Designing a nanobody against a ciliate ACB domain

The target is an ACB (acyl-CoA-binding) domain-containing protein from Ciliophora, and the sequence used here may be just one domain of it.

Target sequence: MTIEEKFNKALNFIKEPPKGHPPVELTNQQKLTFYALFQQAKQGQCKGSQPSRLKIIERAKYDAWKALGNLSKEDSMNKYITELTKIAPNWDLPQPKL

The binder is a nanobody of 120 residues, with binding loops called CDR1, CDR2 and CDR3.

Starting sequence: EVQLLESGGGLVQPGGSLRLSCAASGFTITDEFLSWVRQAPGKGPEWVSAIYTGNGQFDYADSVKGRFTISRDNSKNTLYLQMNSLRAEDTAVYYCAKYGIFEDGGPDYRGQGTLVTVSS

The predicted pose of the binder on its target:
């Protein structure tokens, strides 16, 4: 399985966990980390200016992405997978049948 | 069960002060996007102040800057709004609200609100 294929599997797991998996509850810090790594993997380095103070959620998203600096797209994919594995160690395994 | 309970509203004269509390239960406030929103009679909701408790960043609407202060006490799981130099136009029902990052709509949860009346 290529890194890109495994990364896409990880994206799909977070978006729509398989039936029978426990819900993946993420803290906001974890949500920001996954958002930032996804953006870096897809688009590379964060561009543009920091959003205004009145958009505190958008500002938090921008700051998380900007903090990744020039992390490569491939390294961003690997880190995304690593962070998911910490939270859900069995995410890449089939669910047992009942 | 996630709940937000506002308190501390009441009747106050112009120039007076009030401190609003928002007691949270069912979650901890230590990594949350929280805000104060108010709704005056016959008007739509107006965003007053927000905090991201994960990094401590906060902001205020221009209409309340310098008069209102948002804060929290993690040990009491409570958000506060200190309101000083109150004016008649601050009269509203004040709500605290909790937001999700990935949703485009309004808050995930809000309380029932507490009424603040500023009148002579």
């Amino acid at each position: 399985m290529t890194i890109e294929e495994k990364f896409n599997k990880a994206l799909n797991f977070i978006k729509e966990p398989p039936k029978g998996h426990p819900p993946v509850e993420l803290t906001n810090q974890q949500k920001l980390t996954f958002y930032a790594l996804f953006q870096q993997a897809k688009q590379g380095q964060c561009k543009g200016s920091q959003p205004s103070r009145l958009k505190i959620i958008e500002r938090a998203k921008y700051d998380a992405w900007k903090a990744l600096g020039n992390l490569s797209k491939e390294d961003s994919m690997n880190k995304y997978i690593t962070e998911l594995t910490k939270i859900a160690p069995n995410w890449d395994l089939p669910q047992p049948k009942l | 069960e996630v709940q937000l309970l506002e308190s501390g509203g009441g009747l106050v004269q112009p120039g007076g002060s009030l401190r609003l509390s928002c007691a949270a239960s069912g979650f901890t406030i230590t990594d949350e996007f929280l805000s104060w929103v108010r709704q005056a009679p016959g008007k739509g909701p107006e965003w007053v102040s927000a905090i991201y408790t994960g990094n401590g960043q906060f902001d205020y609407a221009d209409s309340v800057k310098g008069r209102f202060t948002i804060s929290r006490d993690n040990s009491k799981n409570t958000l506060y709004l200190q309101m000083n130099s109150l004016r008649a136009e601050d009269t509203a029902v004040y709500y605290c609200a909790k937001y999700g990052i990935f949703e485009d709509g309004g808050p995930d949860y809000r309380g029932q609100g507490t009424l603040v009346t500023v009148s002579s």

Numbering runs sequentially along each chain, without an antibody scheme. The target's site is largely helical and draws on the stretches from Thr27 to Tyr35 and from Arg53 to Asp63, which mix hydrophobic, polar and charged side chains. Every structure here, and every gain, loss or tie, is computed rather than measured.

Each variant is made from the running best and compared with it. At first that is the starting design, which has no reliable placement on the target.

What happens with Ala50Glu and Tyr52Phe in the binder's CDR2, together with Phe102Tyr in CDR3?

Result: The variant ranks lower and is dropped. CDR2 gains a negative charge and loses a hydroxyl, while CDR3 gains a hydroxyl. Neither design has a dependable pose, so contacts cannot explain the difference.

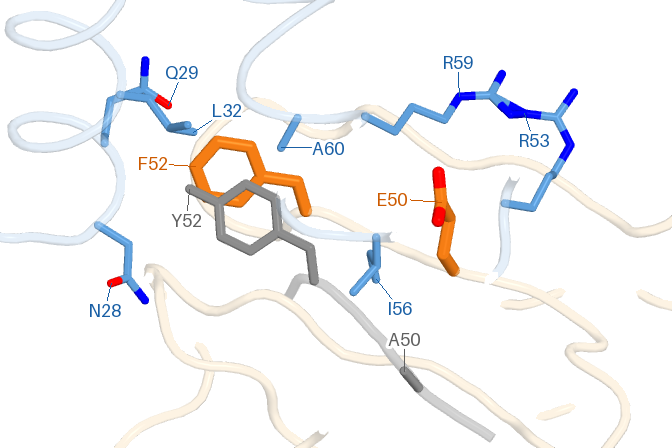
Tyr52Phe and Ala50Glu are shown with old side chains in gray, new ones in orange, and target residues including Leu32, Ile56 and Ala60 in blue. Only one of the repeated predictions is pictured each time, with dashes for its possible hydrogen bonds; a bond that most other predictions lack is treated as absent in the text.

How does the binder respond to Thr30Ser in CDR1 and Gly54Phe in CDR2?

Result: Predicted affinity falls, so neither change is kept. One removes a methyl group and the other puts a large ring on a flexible glycine site, with the placement still uncertain.

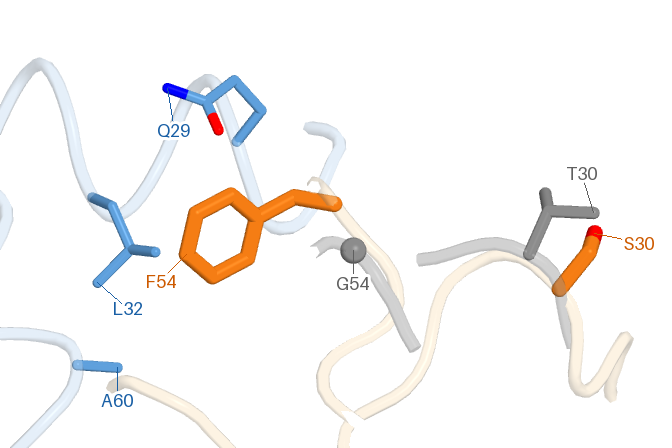
Gly54Phe and Thr30Ser appear with target Gln29, Leu32 and Ala60.

What about adding opposite charges, with Tyr52Arg in CDR2 and Ile101Glu in CDR3?

Result: The pair is predicted to impair binding and is set aside. Charged groups generally need partners to offset the cost of leaving water, and no trustworthy pose shows whether these find any.

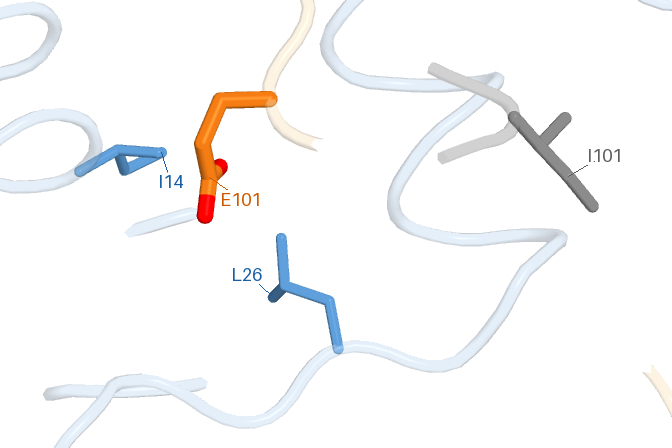
Ile101Glu is drawn with target Ile14 and Leu26, with the old binder laid onto the new pose.

What follows from Phe58Thr in CDR2 and Ile101Tyr in CDR3?

Result: The predicted effect is negative, and the running best stands. One loop loses an aromatic ring and the other gains one, without the binder settling on the target.

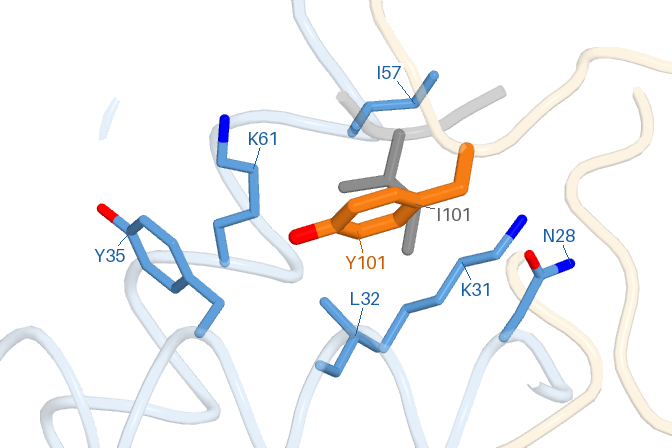
Ile101Tyr is shown with target residues including Lys31, Leu32 and Lys61.

How do Phe33Val in CDR1 and Ile51Tyr in CDR2 fare?

Result: This variant ranks lower and is discarded. Valine offers less hydrophobic surface than phenylalanine, and tyrosine needs more room than isoleucine, but the pose is too uncertain to blame either.

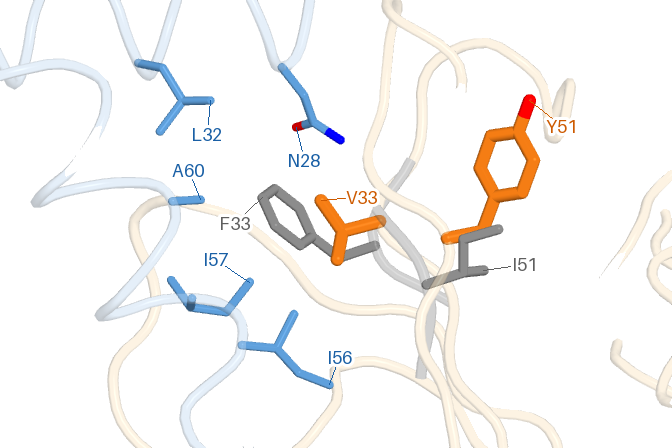
Phe33Val and Ile51Tyr appear with target residues including Leu32, Ile56 and Ile57.

What if Asp31Tyr removes an acid from CDR1 while Gly54Glu adds one to CDR2?

Result: Predicted affinity falls, and the changes are left behind. Net charge is preserved, and no clear interface emerges to explain the loss.

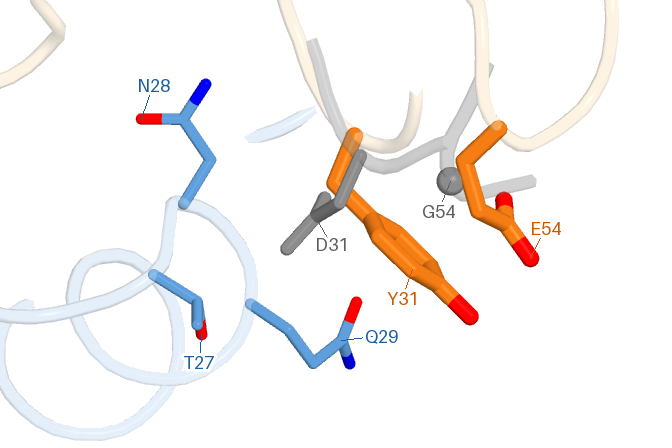
Asp31Tyr and Gly54Glu are drawn with target Thr27, Asn28 and Gln29.

What do the neighbouring changes Phe58Tyr and Asp59Tyr do in CDR2?

Result: The predicted effect is about neutral, so the starting design stays. Adding a hydroxyl and trading an acid for a ring leaves the placement unresolved.

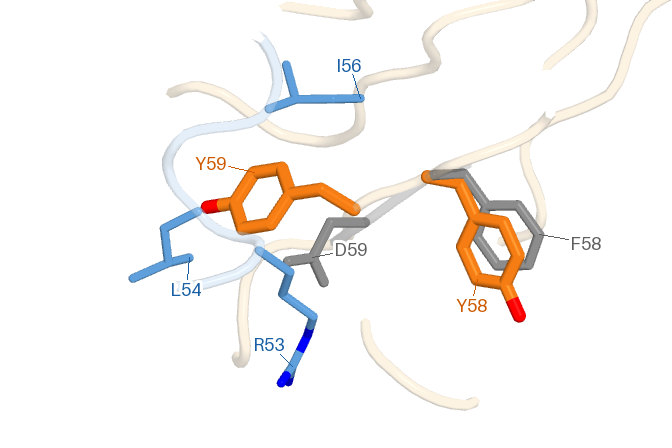
Asp59Tyr and Phe58Tyr are shown with target Arg53, Leu54 and Ile56.

How about Gly54Pro in CDR2 with Ile101Val in CDR3?

Result: These changes are predicted to impair binding and are not kept. Proline restricts the backbone and valine trims a hydrophobic side chain, but there are no reliable contacts to interpret.

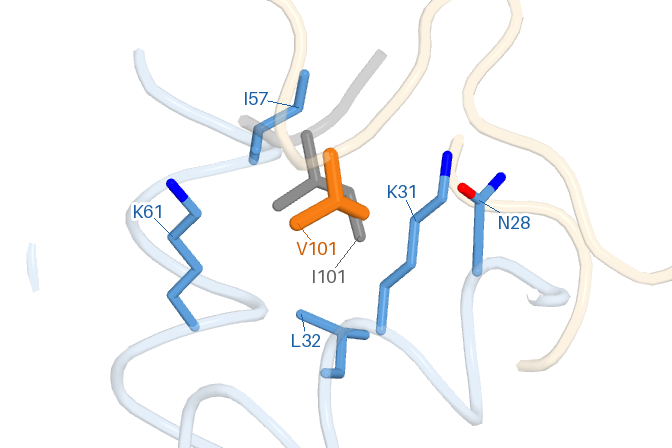
Ile101Val appears with target residues including Lys31, Leu32 and Ile57.

What comes of Asp31Gln and Phe33His in CDR1, plus Phe58Met in CDR2?

Result: The trio ranks lower and is dropped. CDR1 loses a charge and takes a more polar ring, while CDR2 swaps a ring for a flexible chain. The pose remains in doubt.

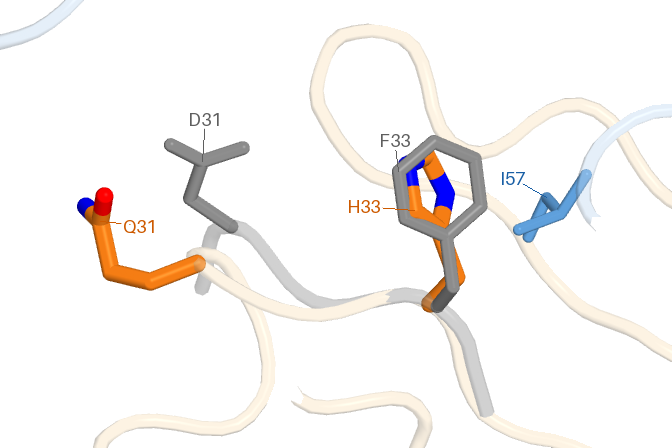
Phe33His and Asp31Gln are drawn with target Ile57, with the old binder superimposed on the new pose.

What happens when Tyr52Arg in CDR2 is paired with Phe102Asp in CDR3?

Result: The variant ranks about level and is not adopted. Two aromatic rings give way to opposite charges, and where the binder sits is still unclear.

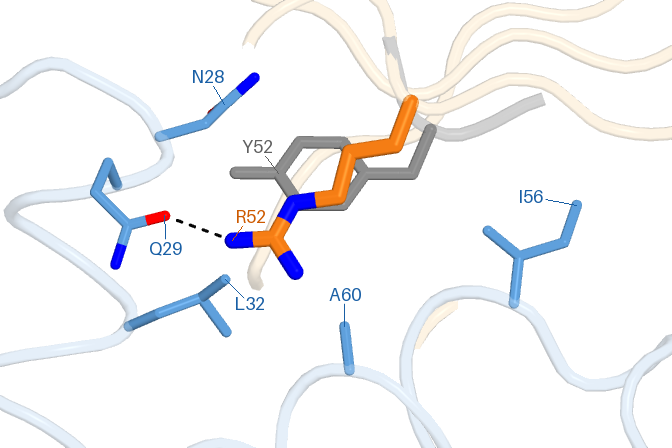
Tyr52Arg is shown with target residues including Leu32, Ile56 and Ala60.

What is the effect of Asp31Leu in CDR1 and Ala50Ile in CDR2?

Result: Predicted affinity falls, leaving the running best unchanged. Both changes add hydrophobic surface, which here yields no definite placement.

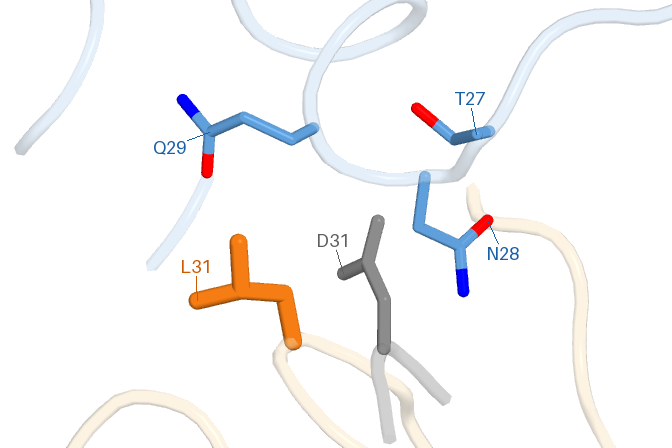
Asp31Leu appears with target Thr27, Asn28 and Gln29.

How do Asp31Ile in CDR1 and Gln57Trp in CDR2 fare?

Result: The predicted effect is negative, and both are discarded. Two polar side chains become hydrophobic, again without dependable contacts to account for the outcome.

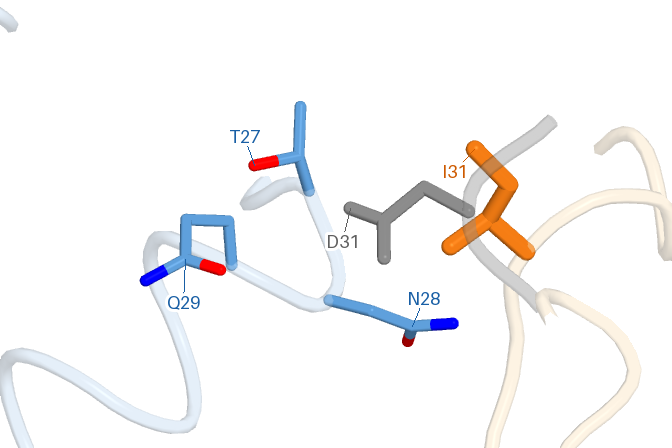
Asp31Ile is drawn with target Thr27, Asn28 and Gln29.

What about Gly54Phe in CDR2 with Ile101Tyr and Gly105Asp in CDR3?

Result: Predicted affinity rises sharply, and this variant becomes the running best. The binder now has a well-defined pose. Its Phe54 rests against target Asn28, Gln29 and Leu32, while its Tyr101 lies against target Lys31, Leu32 and Lys61. Aromatic rings plausibly suit this patch because they can cover the leucine and the hydrocarbon stems of the lysines. Binder Asp105 makes no consistent contact at this stage. Gly54Phe and Ile101Tyr each appeared earlier in a lower-ranking pair, so the combination may matter, and no single change can take the credit.

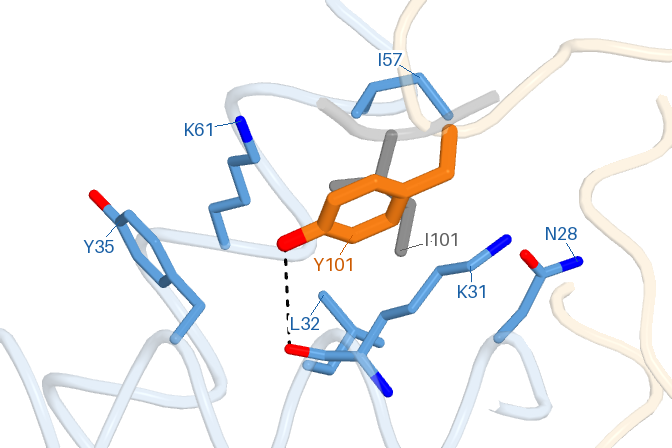
Ile101Tyr is shown with target residues including Lys31, Leu32 and Lys61.

What follows from Tyr52Arg in CDR2 and Asp104Gly in CDR3?

Result: The pair is predicted to improve binding, and both changes join the running best. Binder Tyr52 touched target Ala60 and hydrogen-bonded to the backbone of Ile56 and Ala60. Arg52 gives up those bonds but still touches Ala60, and it reaches target Asp63 to form a salt bridge. That bridge may outweigh both the nearby positive charge of target Arg59 and the loss of a hydrogen bond from the backbone of binder Tyr60 to target Arg53. Position 104 has no lasting contact before or after, though glycine could act through the loop's shape. Tyr52Arg brought no gain in two earlier pairs, so any benefit seems to depend on context.

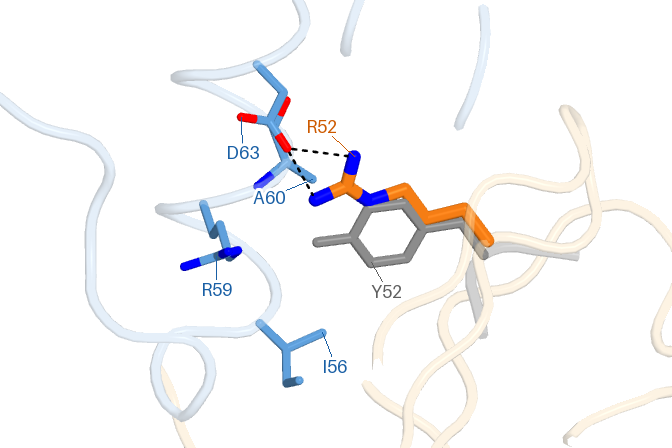
Tyr52Arg appears with target Ile56, Arg59, Ala60 and Asp63.

What if Arg52Tyr in CDR2 comes with Phe102Asp in CDR3?

Result: This variant ranks lower and is dropped. Binder Tyr52 regains its hydrogen bond to the backbone of target Ile56, but the salt bridge to target Asp63 is gone. At binder position 102, packing against target Lys31 is exchanged for a salt bridge to the same lysine. Losing the Asp63 pairing is a plausible cause, although the two changes are not separated here.

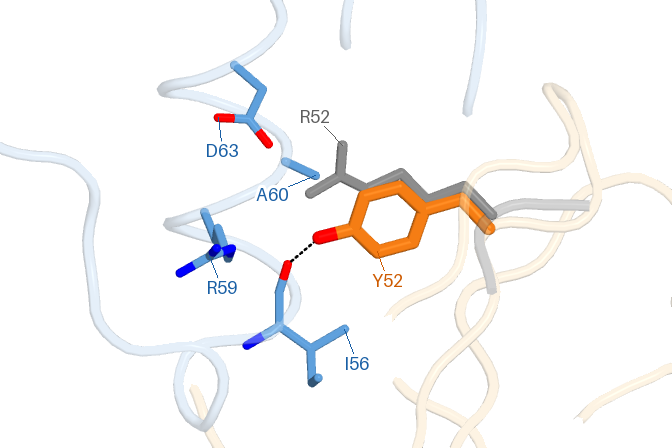
Arg52Tyr is drawn with target Ile56, Arg59, Ala60 and Asp63.

How does the binder respond to Arg52Gly and Asp59Phe, both in CDR2?

Result: Predicted affinity falls steeply, and the running best stands. Binder Arg52 had paired with target Asp63, and binder Asp59 with target Arg53 and Arg59. Neither glycine nor phenylalanine can make a salt bridge, which may be why the variant has no reliable placement.

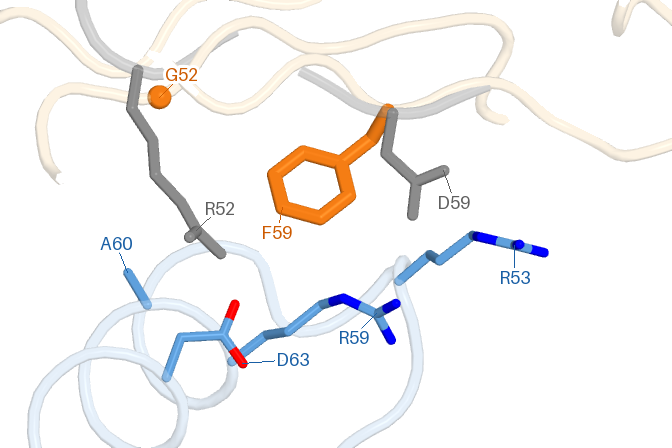
Asp59Phe and Arg52Gly are shown with target Arg53, Arg59, Ala60 and Asp63, with the variant laid onto the earlier design's pose.

What comes of Phe33Pro in CDR1 with Arg52Phe and Asp59Ser in CDR2?

Result: The predicted effect is strongly negative, and none of the three is kept. The same two charged side chains are removed, along with the ring of binder Phe33, which spanned both stretches of the site by touching target Asn28, Leu32, Ile56, Ile57 and Ala60. Proline is unlikely to cover that surface and may distort the loop. The pose becomes uncertain, and each change's share of the loss is unknown.

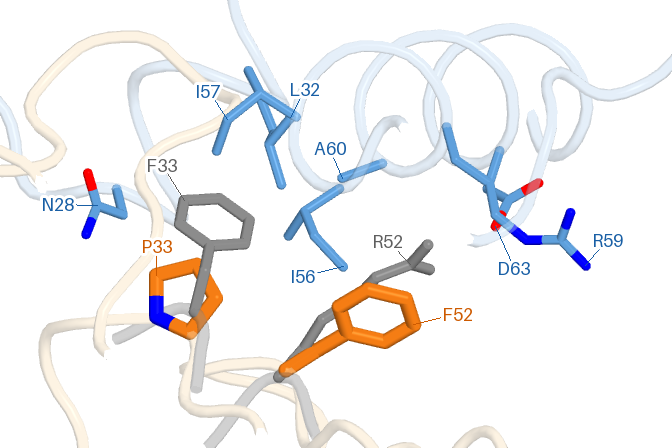
Phe33Pro and Arg52Phe appear with target residues including Leu32, Ile56, Ile57 and Asp63, with the variant superimposed on the earlier design's pose.

What do Gly100Asp and Phe102Asp do in CDR3?

Result: Predicted affinity is about unchanged, so the running best stays. Binder position 100 only grazes target Ile57 with either residue, and Asp102 again replaces packing against target Lys31 with a salt bridge. That exchange appears roughly even, which suggests that Arg52Tyr was the costly change when it was paired with Phe102Asp.

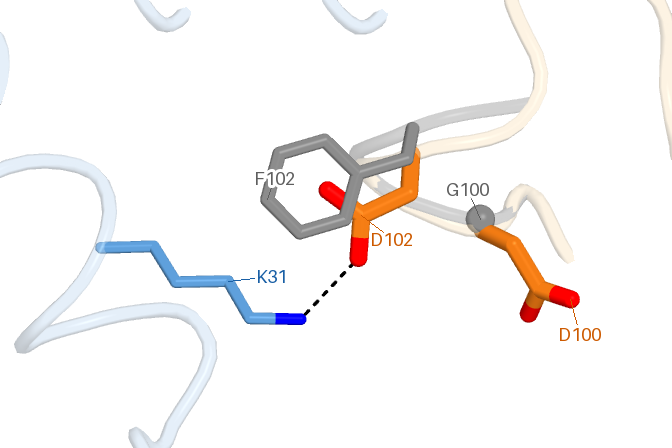
Phe102Asp and Gly100Asp are drawn with target Lys31.

The overall best design carries Tyr52Arg, Gly54Phe, Ile101Tyr, Asp104Gly and Gly105Asp. It ranks far higher than the start, and its interface is predicted with confidence.

Final sequence: EVQLLESGGGLVQPGGSLRLSCAASGFTITDEFLSWVRQAPGKGPEWVSAIRTFNGQFDYADSVKGRFTISRDNSKNTLYLQMNSLRAEDTAVYYCAKYGYFEGDGPDYRGQGTLVTVSS

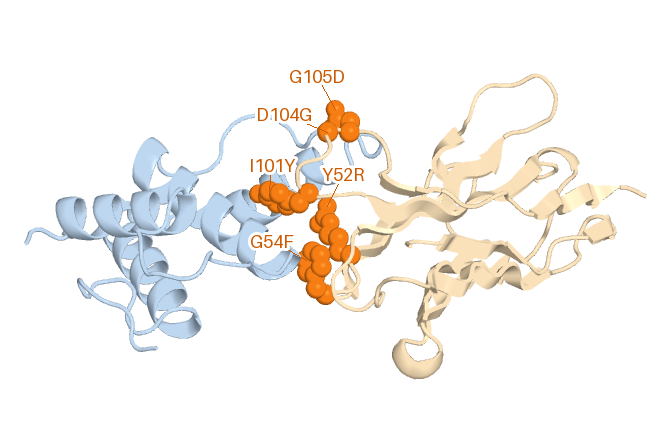
The final complex is shown with the target in pale blue, the binder in pale orange, and the side chains that differ from the start as orange spheres.

Against this target, the predictions favor aromatic side chains over the hydrophobic centre of the site. Binder Phe33, Phe54 and Tyr101 gather around target Leu32, while binder Phe33 and Tyr99 cover target Ile56 and Ile57. Trp47 in the binder's framework adds packing against target Arg53 and Leu54.

Around that centre, they favor matched charges and hydrogen bonds. Binder Arg52 pairs with target Asp63, binder Asp59 with target Arg53 and Arg59, and binder Asp62 with target Arg53. In the final model, binder Asp105 also reaches target Lys55, and binder Asp31 hydrogen-bonds to the backbone of target Asn28 and Gln29. Binder position 102 seems to accept either a ring or an acid beside target Lys31.

The predictions argue most strongly against removing the binder's charges at positions 52 and 59 together. Every variant that replaced binder Asp31 or Phe33 also ranked lower, so both look worth keeping, although each was only ever changed alongside other residues.